The target is TDP-fucosamine acetyltransferase: MFETESCHDHDLPCHRGPSRRPGPLVDGYRQFYRQPGDVDGARRFMNERFAKGDAHVLLALDEDDHAVGFAQLFPVPSTTGLASRWILNDLFVMPDARCQGAGSALLEASRELARQHGVAQLMLRTQVENATAKARYHALGWQRDEAFDTYLLAV

The starting design is a 75-residue minibinder: MLEYALRLIDELAKDPEDKKARRILRVIAGSIYQAGDEEAFEKLFEAIKELKKGNIEKAKELVKEIIEEVRKAQQ

The predicted pose of the binder on its target:
Amino acid sequence: MFETESCHDHDLPCHRGPSRRPGPLVDGYRQFYRQPGDVDGARRFMNERFAKGDAHVLLALDEDDHAVGFAQLFPVPSTTGLASRWILNDLFVMPDARCQGAGSALLEASRELARQHGVAQLMLRTQVENATAKARYHALGWQRDEAFDTYLLAV
Amino acid sequence: MLEYALRLIDELAKDPEDKKARRILRVIAGSIYQAGDEEAFEKLFEAIKELKKGNIEKAKELVKEIIEEVRKAQQ
């Protein structure tokens, strides 16, 4: 499961270089950028890349009805019997649509969608060195999780 | 999400320059299309066009029609 750099309004970076992302997700975002800007092209890209599972997908359109970003959310089981949780796995906005509010709109729509499904909490991951993104998420009401560490094991 | 669209239309009726509400409404439209409900998308798109013309009550009527159709389909 991979997360992407967020890209939305003026106080957040709208684009991060590929060196900060796993290769397959970076390639997927590059392919999204190269699609025609119409809704049909964006829908086909999302269906092919993010196979129909239990994921929820949101699509941002600009004022010319071109696809300019997306968000993808997955259910995550509660580990302690706490309320259900979704992970915001991907949040991407086209670089030339940055600072126009598409990222914030995707985040707000994600929050409302989760609320309508009875989901109490969204989670996301961002790079530990990304102070700008962390400050933006904090300003939007996100809280850093101080209760758990994440451990990875190569297999 | 359609009930949220109605709330956003009400916000835009009070403040037509609310760019945030407009952007969220377009996310709702795109997300409905992505989910495969093309009839709902077309009506919501028409509602957005009516909203741009200042026809608030028509825009709300279109969204309420979508909500009613979805409710009937779930029965």
């Amino acid at each position: 499961m991979f997360e992407t750099e967020s890209c939305h309004d003026h106080d957040l970076p709208c684009h991060r270089g590929p060196s900060r992302r796993p290769g397959p997700l970076v390639d997927g975002y590059r392919q999204f950028y190269r699609q025609p800007g119409d809704v049909d092209g964006a829908r086909r890209f999302m269906n092919e890349r993010f196979a129909k599972g239990d994921a929820h997908v949101l699509l941002a359109l600009d004022e010319d009805d071109h696809a300019v970003g997306f968000a993808q959310l997955f259910p995550v089981p509660s580990t302690t019997g706490l309320a259900s949780r979704w992970i915001l796995n991907d949040l991407f906005v086209m670089p030339d649509a940055r600072c126009q509010g598409a990222g914030s709109a995707l985040l707000e729509a994600s929050r409302e969608l989760a609320r309508q499904h009875g989901v109490a909490q969204l989670m996301l991951r961002t790079q530990v060195e990304n102070a700008t993104a962390k400050a933006r998420y904090h300003a939007l009401g996100w809280q850093r999780d101080e209760a758990f560490d994440t451990y990875l094991l190569a297999v | 999400m359609l009930e949220y669209a109605l709330r956003l239309i009400d916000e835009l009726a009070k403040d037509p320059e609310d760019k945030k509400a407009r952007r969220i409404l377009r996310v709702i439209a795109g997300s409905i299309y992505q989910a495969g409900d093309e009839e709902a998308f077309e009506k919501l798109f028409e509602a957005i066009k009516e909203l741009k013309k200042g026809n608030i009550e028509k825009a709300k009527e279109l969204v309420k029609e979508i909500i009613e159709e979805v409710r009937k389909a779930q029965q």

All structures and binding effects here come from computation, not from experiment.

In predicted binding, is the binder with Q34→K and G36→A an improvement or a regression over the starting design?

Prediction: A large regression. In the starting design, Q34 on helix 2 lies against target R43, M46 and V57 and hydrogen-bonds to N47, while loop residue G36 just brushes R43. The variant cannot be placed reliably on the target. A lysine beside that arginine may be repelled, though the two substitutions are not tested apart. The starting design remains the template, the best so far on which each trial builds.

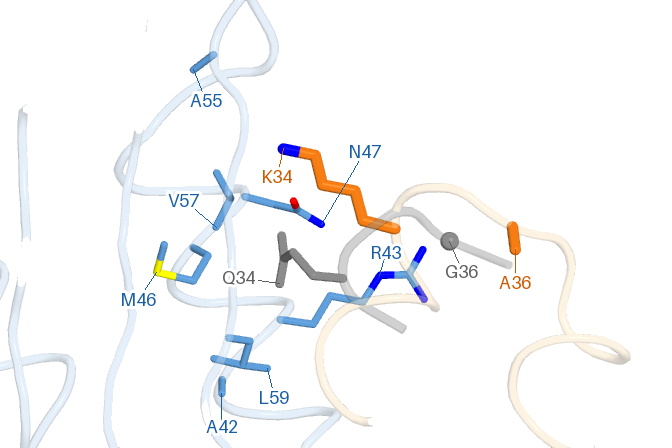
Q34→K and G36→A laid onto the earlier pose near target R43, M46 and N47, with old side chains gray, new ones orange and target residues blue. Throughout, dashed lines are the polar contacts of just the one model drawn; the discussion ignores those that don't recur across predictions.

In what direction, if any, would R26→K and Q34→V move predicted binding?

Prediction: Upward. On helix 2, K26 keeps the arginine's salt bridge to target D65 and its contact with L61, but lets go of D62 and E63. V34 gives up the glutamine's hydrogen bond and settles against target V57 and L59, nonpolar strand residues that plausibly suit a small hydrophobic side chain. Binder K20 also loses its salt bridge to target E108. Both substitutions enter the template.

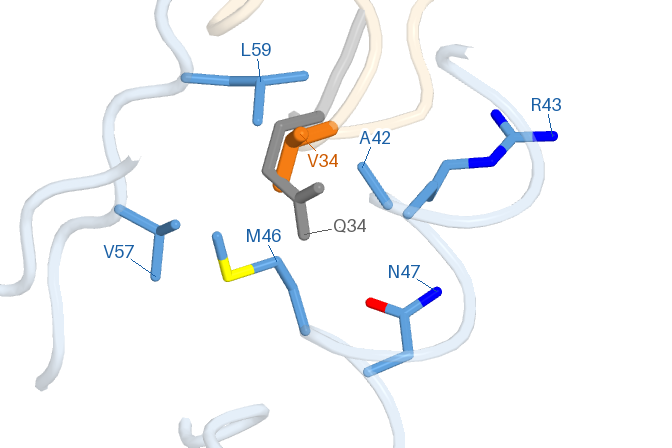
Q34→V with target R43, M46, N47, V57 and L59.

I only have budget for variants predicted to improve binding. Does M1→Y with K20→G qualify?

Prediction: It doesn't; binding falls sharply. The binder's M1 rests on target helix residues A109, E112, L113 and Q116, whereas its K20 has no lasting contact. The variant has no dependable pose. A rigid ring may fit less well than flexible methionine, or glycine may loosen helix 2.

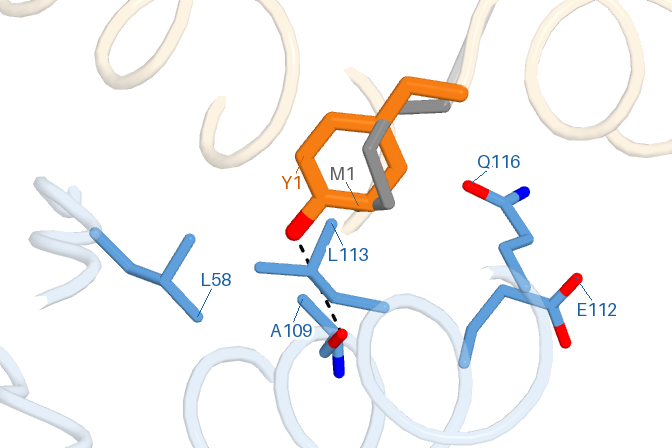
M1→Y with target A109, E112, L113 and Q116.

Do R23→Q and G30→L confer improved recognition of the target in the prediction?

Prediction: No, recognition becomes much worse. On helix 2, R23 lies along the target loop at Q100 and G101 and hydrogen-bonds to the Q100 backbone. G30 grazes target L59 and L61. No convincing complex emerges for the variant, perhaps because leucine needs room that is lacking where the helix passes the target's strand.

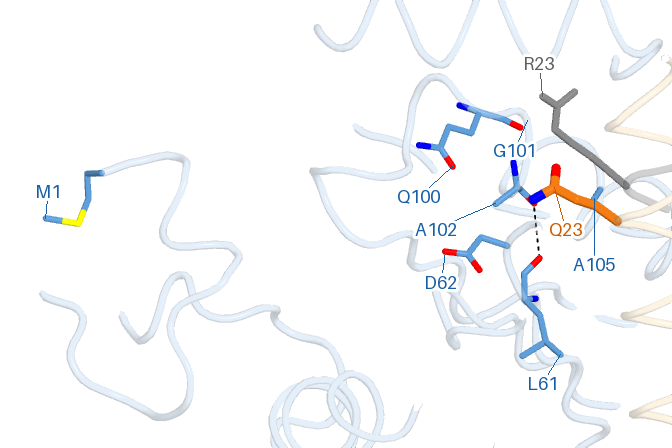
R23→Q with target Q100, G101, A102 and A105.

Were the binder to carry Y4→N, I24→L and V27→A, how would it be expected to fare against the template?

Prediction: Likely far worse. Binder Y4 leans on target E112, I24 on A105 and E108, and V27 sits among A60, A105, L106 and A109. The variant's position on the target is uncertain. Shrinking V27 could leave a gap in this hydrophobic patch, but any of the three substitutions may contribute.

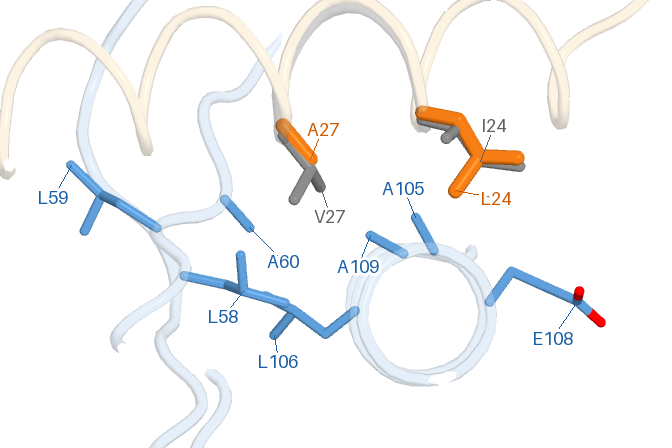
V27→A and I24→L laid onto the earlier pose near target A60, A105, L106, E108 and A109.

Is the E11→V, A21→S and R22→Y variant a predicted improvement or a regression?

Prediction: An improvement. Binder positions 11, on helix 1, and 21, on helix 2, make no persistent target contact before or after. Y22 trades the arginine's salt bridge to target E63 for a glancing touch. The pose shifts, and binder Y33 loses hold of target V39 and D40. These contacts do not explain the gain. All three substitutions are carried forward.

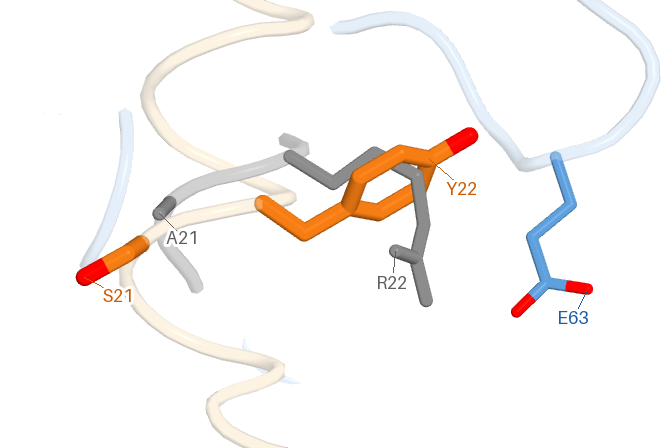
R22→Y and A21→S with target E63.

Which way, if at all, would K26→R, V34→A and F45→Y move modelled binding?

Prediction: Neither way; it stays about level. R26 spreads over target L61, D62 and E63 but lacks the lysine's salt bridge to D65. A34 keeps target L59 while losing P13 and V57. On helix 3, Y45 gains a hydrogen bond to target D65 and leaves R20. The pose shifts, bringing binder F41 onto target L61. Gains and losses may cancel, and the template is unchanged.

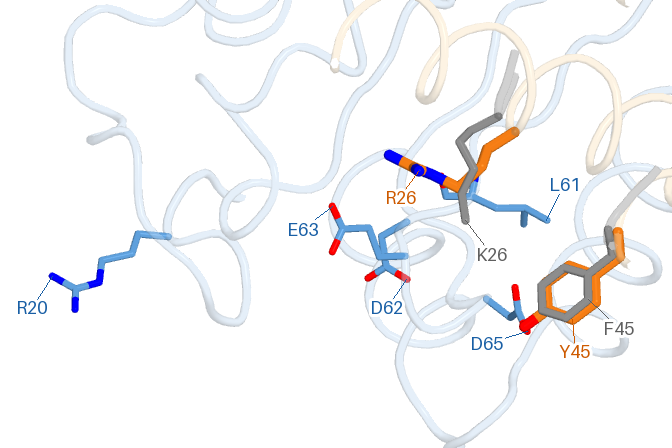
K26→R and F45→Y with target R20, L61, D62, E63 and D65.

On a budget reserved for predicted improvements, does the combination of D15→N, S31→T and F45→L qualify?

Prediction: It qualifies; binding goes up. The binder's N15 sits in a loop with no stable target contact, as the aspartate did. Like serine, T31 rests on target L58 and hydrogen-bonds to the L59 backbone, and its extra methyl may fill the site better. L45 stays on target D65 but leaves R20. Binder V27 now reaches target L58 and F41 reaches L61, while K26 loses its hydrogen bond to the D62 backbone and V34 parts from V57. This variant becomes the template.

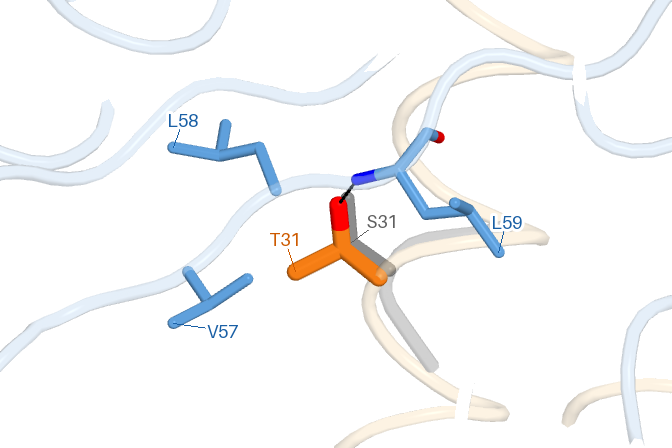
S31→T with target V57, L58 and L59.

Do T31→V and Y33→R confer better predicted recognition of the target?

Prediction: No, recognition worsens greatly. Valine has threonine's shape without its hydroxyl, so V31 keeps target L58 but loses the hydrogen bond to the L59 backbone. In this template, Y33 on helix 2 again covers target V39, D40 and R43, hydrogen-bonding to D40 and R43. R33 holds none of them, possibly repelled by R43. Either change could be costly.

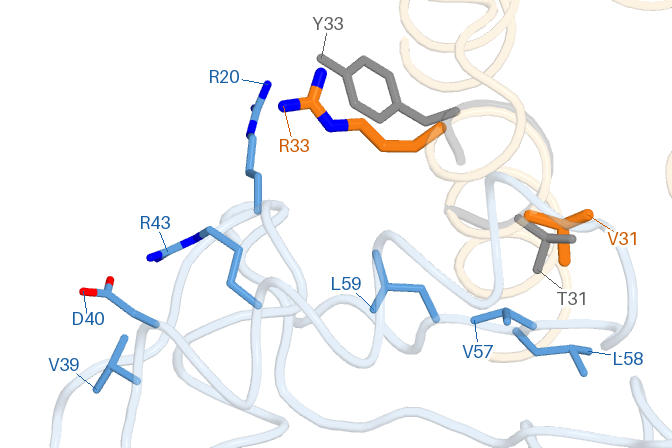
Y33→R and T31→V with target V39, D40, R43, L58 and L59.

With T31→S and L45→F, how would the binder be expected to fare relative to the template?

Prediction: Likely worse. S31 still meets target L58 and the L59 backbone, and F45 still meets D65. However, the V27 contact with target L58 and the F41 contact with L61 disappear, even as K26 regains D62 and V34 regains V57. Since N15 is still present, the earlier gain probably owes something to T31, L45 or both.

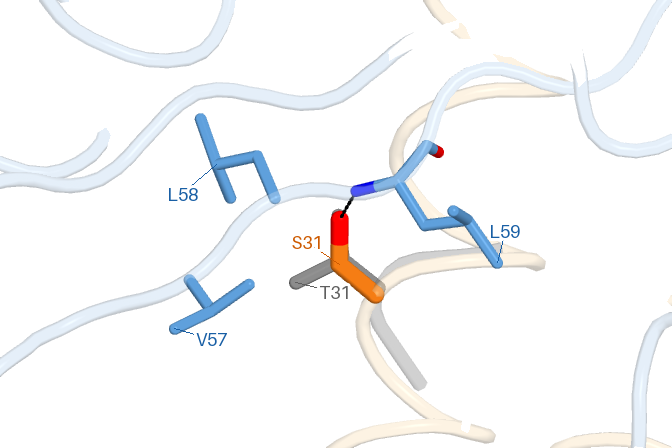
T31→S with target V57, L58 and L59.

In modelled binding, is the Y33→H and F41→Y variant an improvement or a regression?

Prediction: Neither; it performs on par. H33 still covers target V39, D40 and R43 and hydrogen-bonds to D40, exchanging the hydrogen bonds to R43 for one to the V39 backbone. On helix 3, F41 sat firmly on target V39 and L61, whereas Y41 only skims them and D65. Histidine seems able to do much of tyrosine's job, but the template stays.

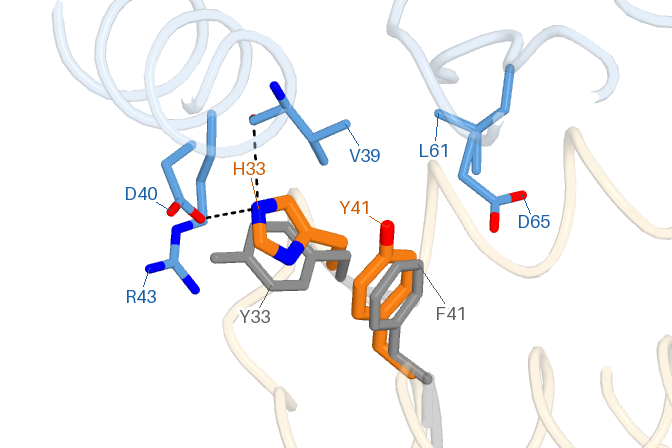
Y33→H and F41→Y with target V39, D40, R43, L61 and D65.

In what direction, if any, would T31→D, V34→L and E38→D move predicted binding?

Prediction: Steeply downward. D31 stays against target L58 but loses the hydrogen bond to the L59 backbone. L34 adds target R43 and V57 to the valine's M46 and L59, and D38 on helix 3 preserves the salt bridge to R43. Position 31 is the likeliest cause, since aspartate puts a charge against a leucine and that hydrogen bond was also missing in the V31 variant.

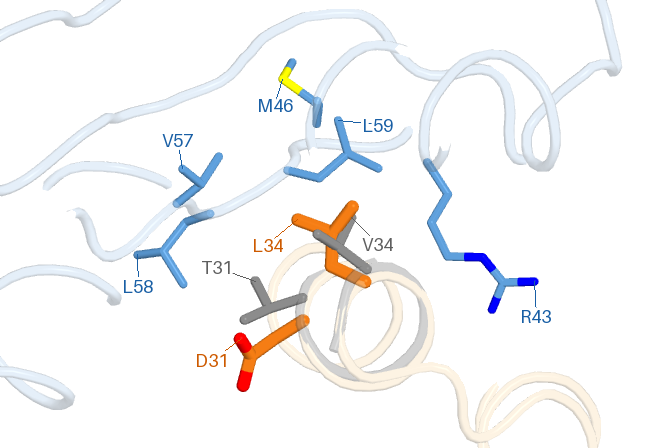
V34→L and T31→D with target R43, M46, V57, L58 and L59.

If only predicted gains earn a place in my budget, does Y33→G with F41→L and K52→R qualify?

Prediction: It doesn't; binding is roughly flat. G33 retains only its backbone hydrogen bond to target R43. L41 keeps target V39 but not L61, and R52 on helix 3 maintains the lysine's salt bridge to E63. Binder E38 also comes near the like-charged target D40. The ring at position 33 thus appears dispensable, at least in this combination.

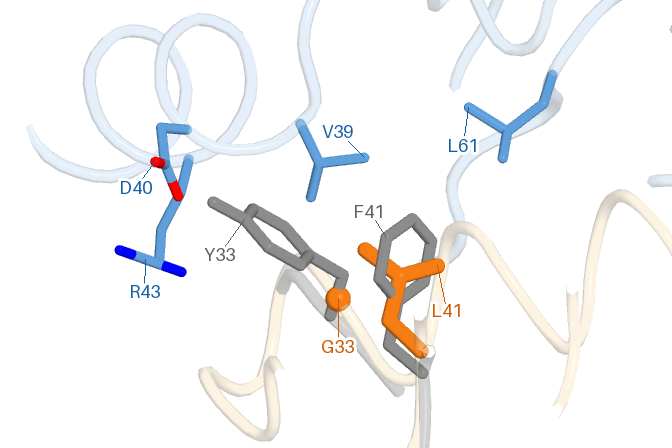
Y33→G and F41→L with target V39, D40, R43 and L61.

Would G30→M and Y33→Q improve computed recognition of the target?

Prediction: No, recognition deteriorates badly. In the template, G30 lies lightly against target L59 and L61, and Y33 covers V39, D40 and R43. The variant finds no well-defined binding position. Because position 33 tolerated histidine and glycine, and the G30→L variant fared similarly, crowding at position 30 is the more plausible explanation.

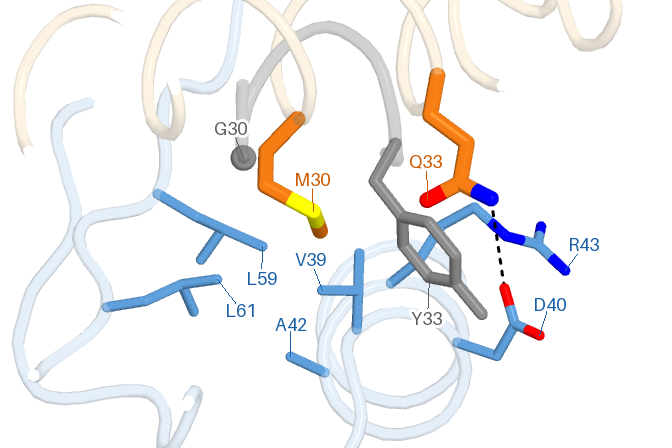
Y33→Q and G30→M with target V39, D40, R43, L59 and L61.

Were the binder to carry M1→I and Y33→F, how would its predicted binding compare with the template's?

Prediction: Likely worse. I1 keeps the backbone hydrogen bond to target Q116 but loses the methionine's contact with A109 and L113. F33 still covers target V39, D40 and R43, without the tyrosine's side-chain hydrogen bonds. Glycine lacked those too at no clear cost, which points toward the loss at position 1.

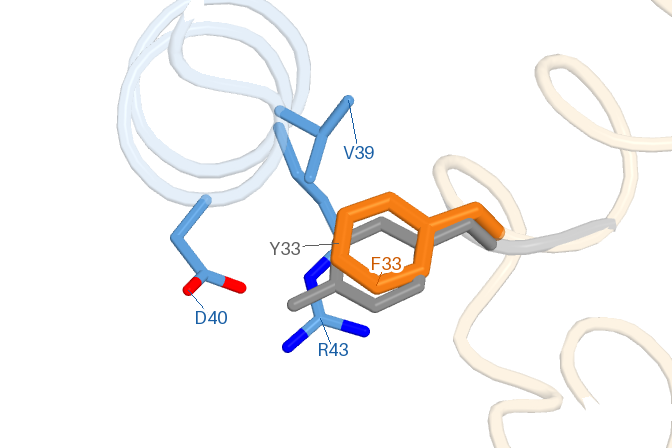
Y33→F with target V39, D40 and R43.

Is the R23→I, G36→A and E38→F variant a predicted improvement or a regression?

Prediction: Neither; it is about even. I23 gives up target Q100 and lies on G101 and A105. A36 and F38 make no lasting contact, so the salt bridge to target R43 is gone, while K26 regains the D62 backbone and V34 regains V57. Tolerance at positions 23 and 36 suggests that G30→L and Q34→K drove the earlier losses involving them.

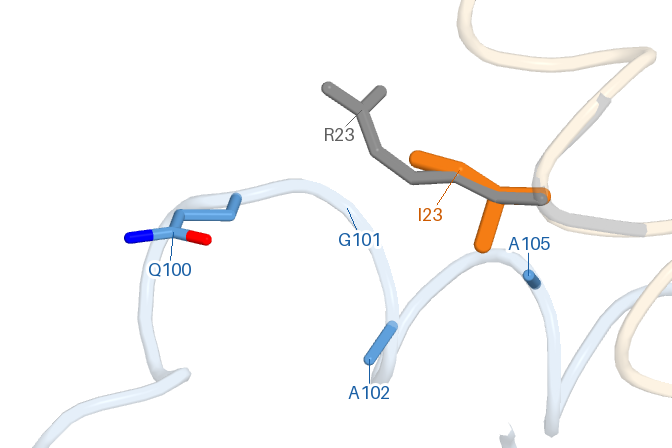
R23→I with target Q100, G101, A102 and A105, the old binder laid onto the new pose.

The best design overall carries E11→V, D15→N, A21→S, R22→Y, R26→K, S31→T, Q34→V and F45→L. It is predicted to bind far better than the starting design, with a confidently modelled interface.

Its sequence is: MLEYALRLIDVLAKNPEDKKSYRILKVIAGTIYVAGDEEAFEKLLEAIKELKKGNIEKAKELVKEIIEEVRKAQQ

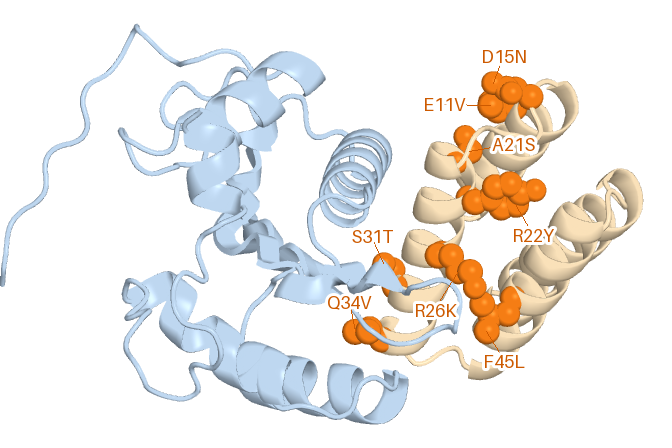
The whole final complex, with the target pale blue, the binder pale orange and side chains that differ from the start as orange spheres.

The predictions favor a binder whose helix 2 fits closely against the target's strand from L58 to L61. That appears to call for valine at binder position 27 among target L58, A60, A105, L106 and A109, glycine at 30, threonine at 31 with a hydroxyl for the L59 backbone, and a small hydrophobic residue at 34. Around this core, they favor methionine at position 1 on target A109 and L113, lysine at 26 paired with D65, and leucine at 45 together with T31. Binder positions 23, 33, 38 and 41 accept some variety.

The predictions argue against bulk at binder position 30, losing the hydroxyl at 31, replacing M1, trimming the contacts made by Y4, I24 and V27, and placing positive charge at 33 or 34 near target R43. Each preference is an inference, since every trial changes more than one residue.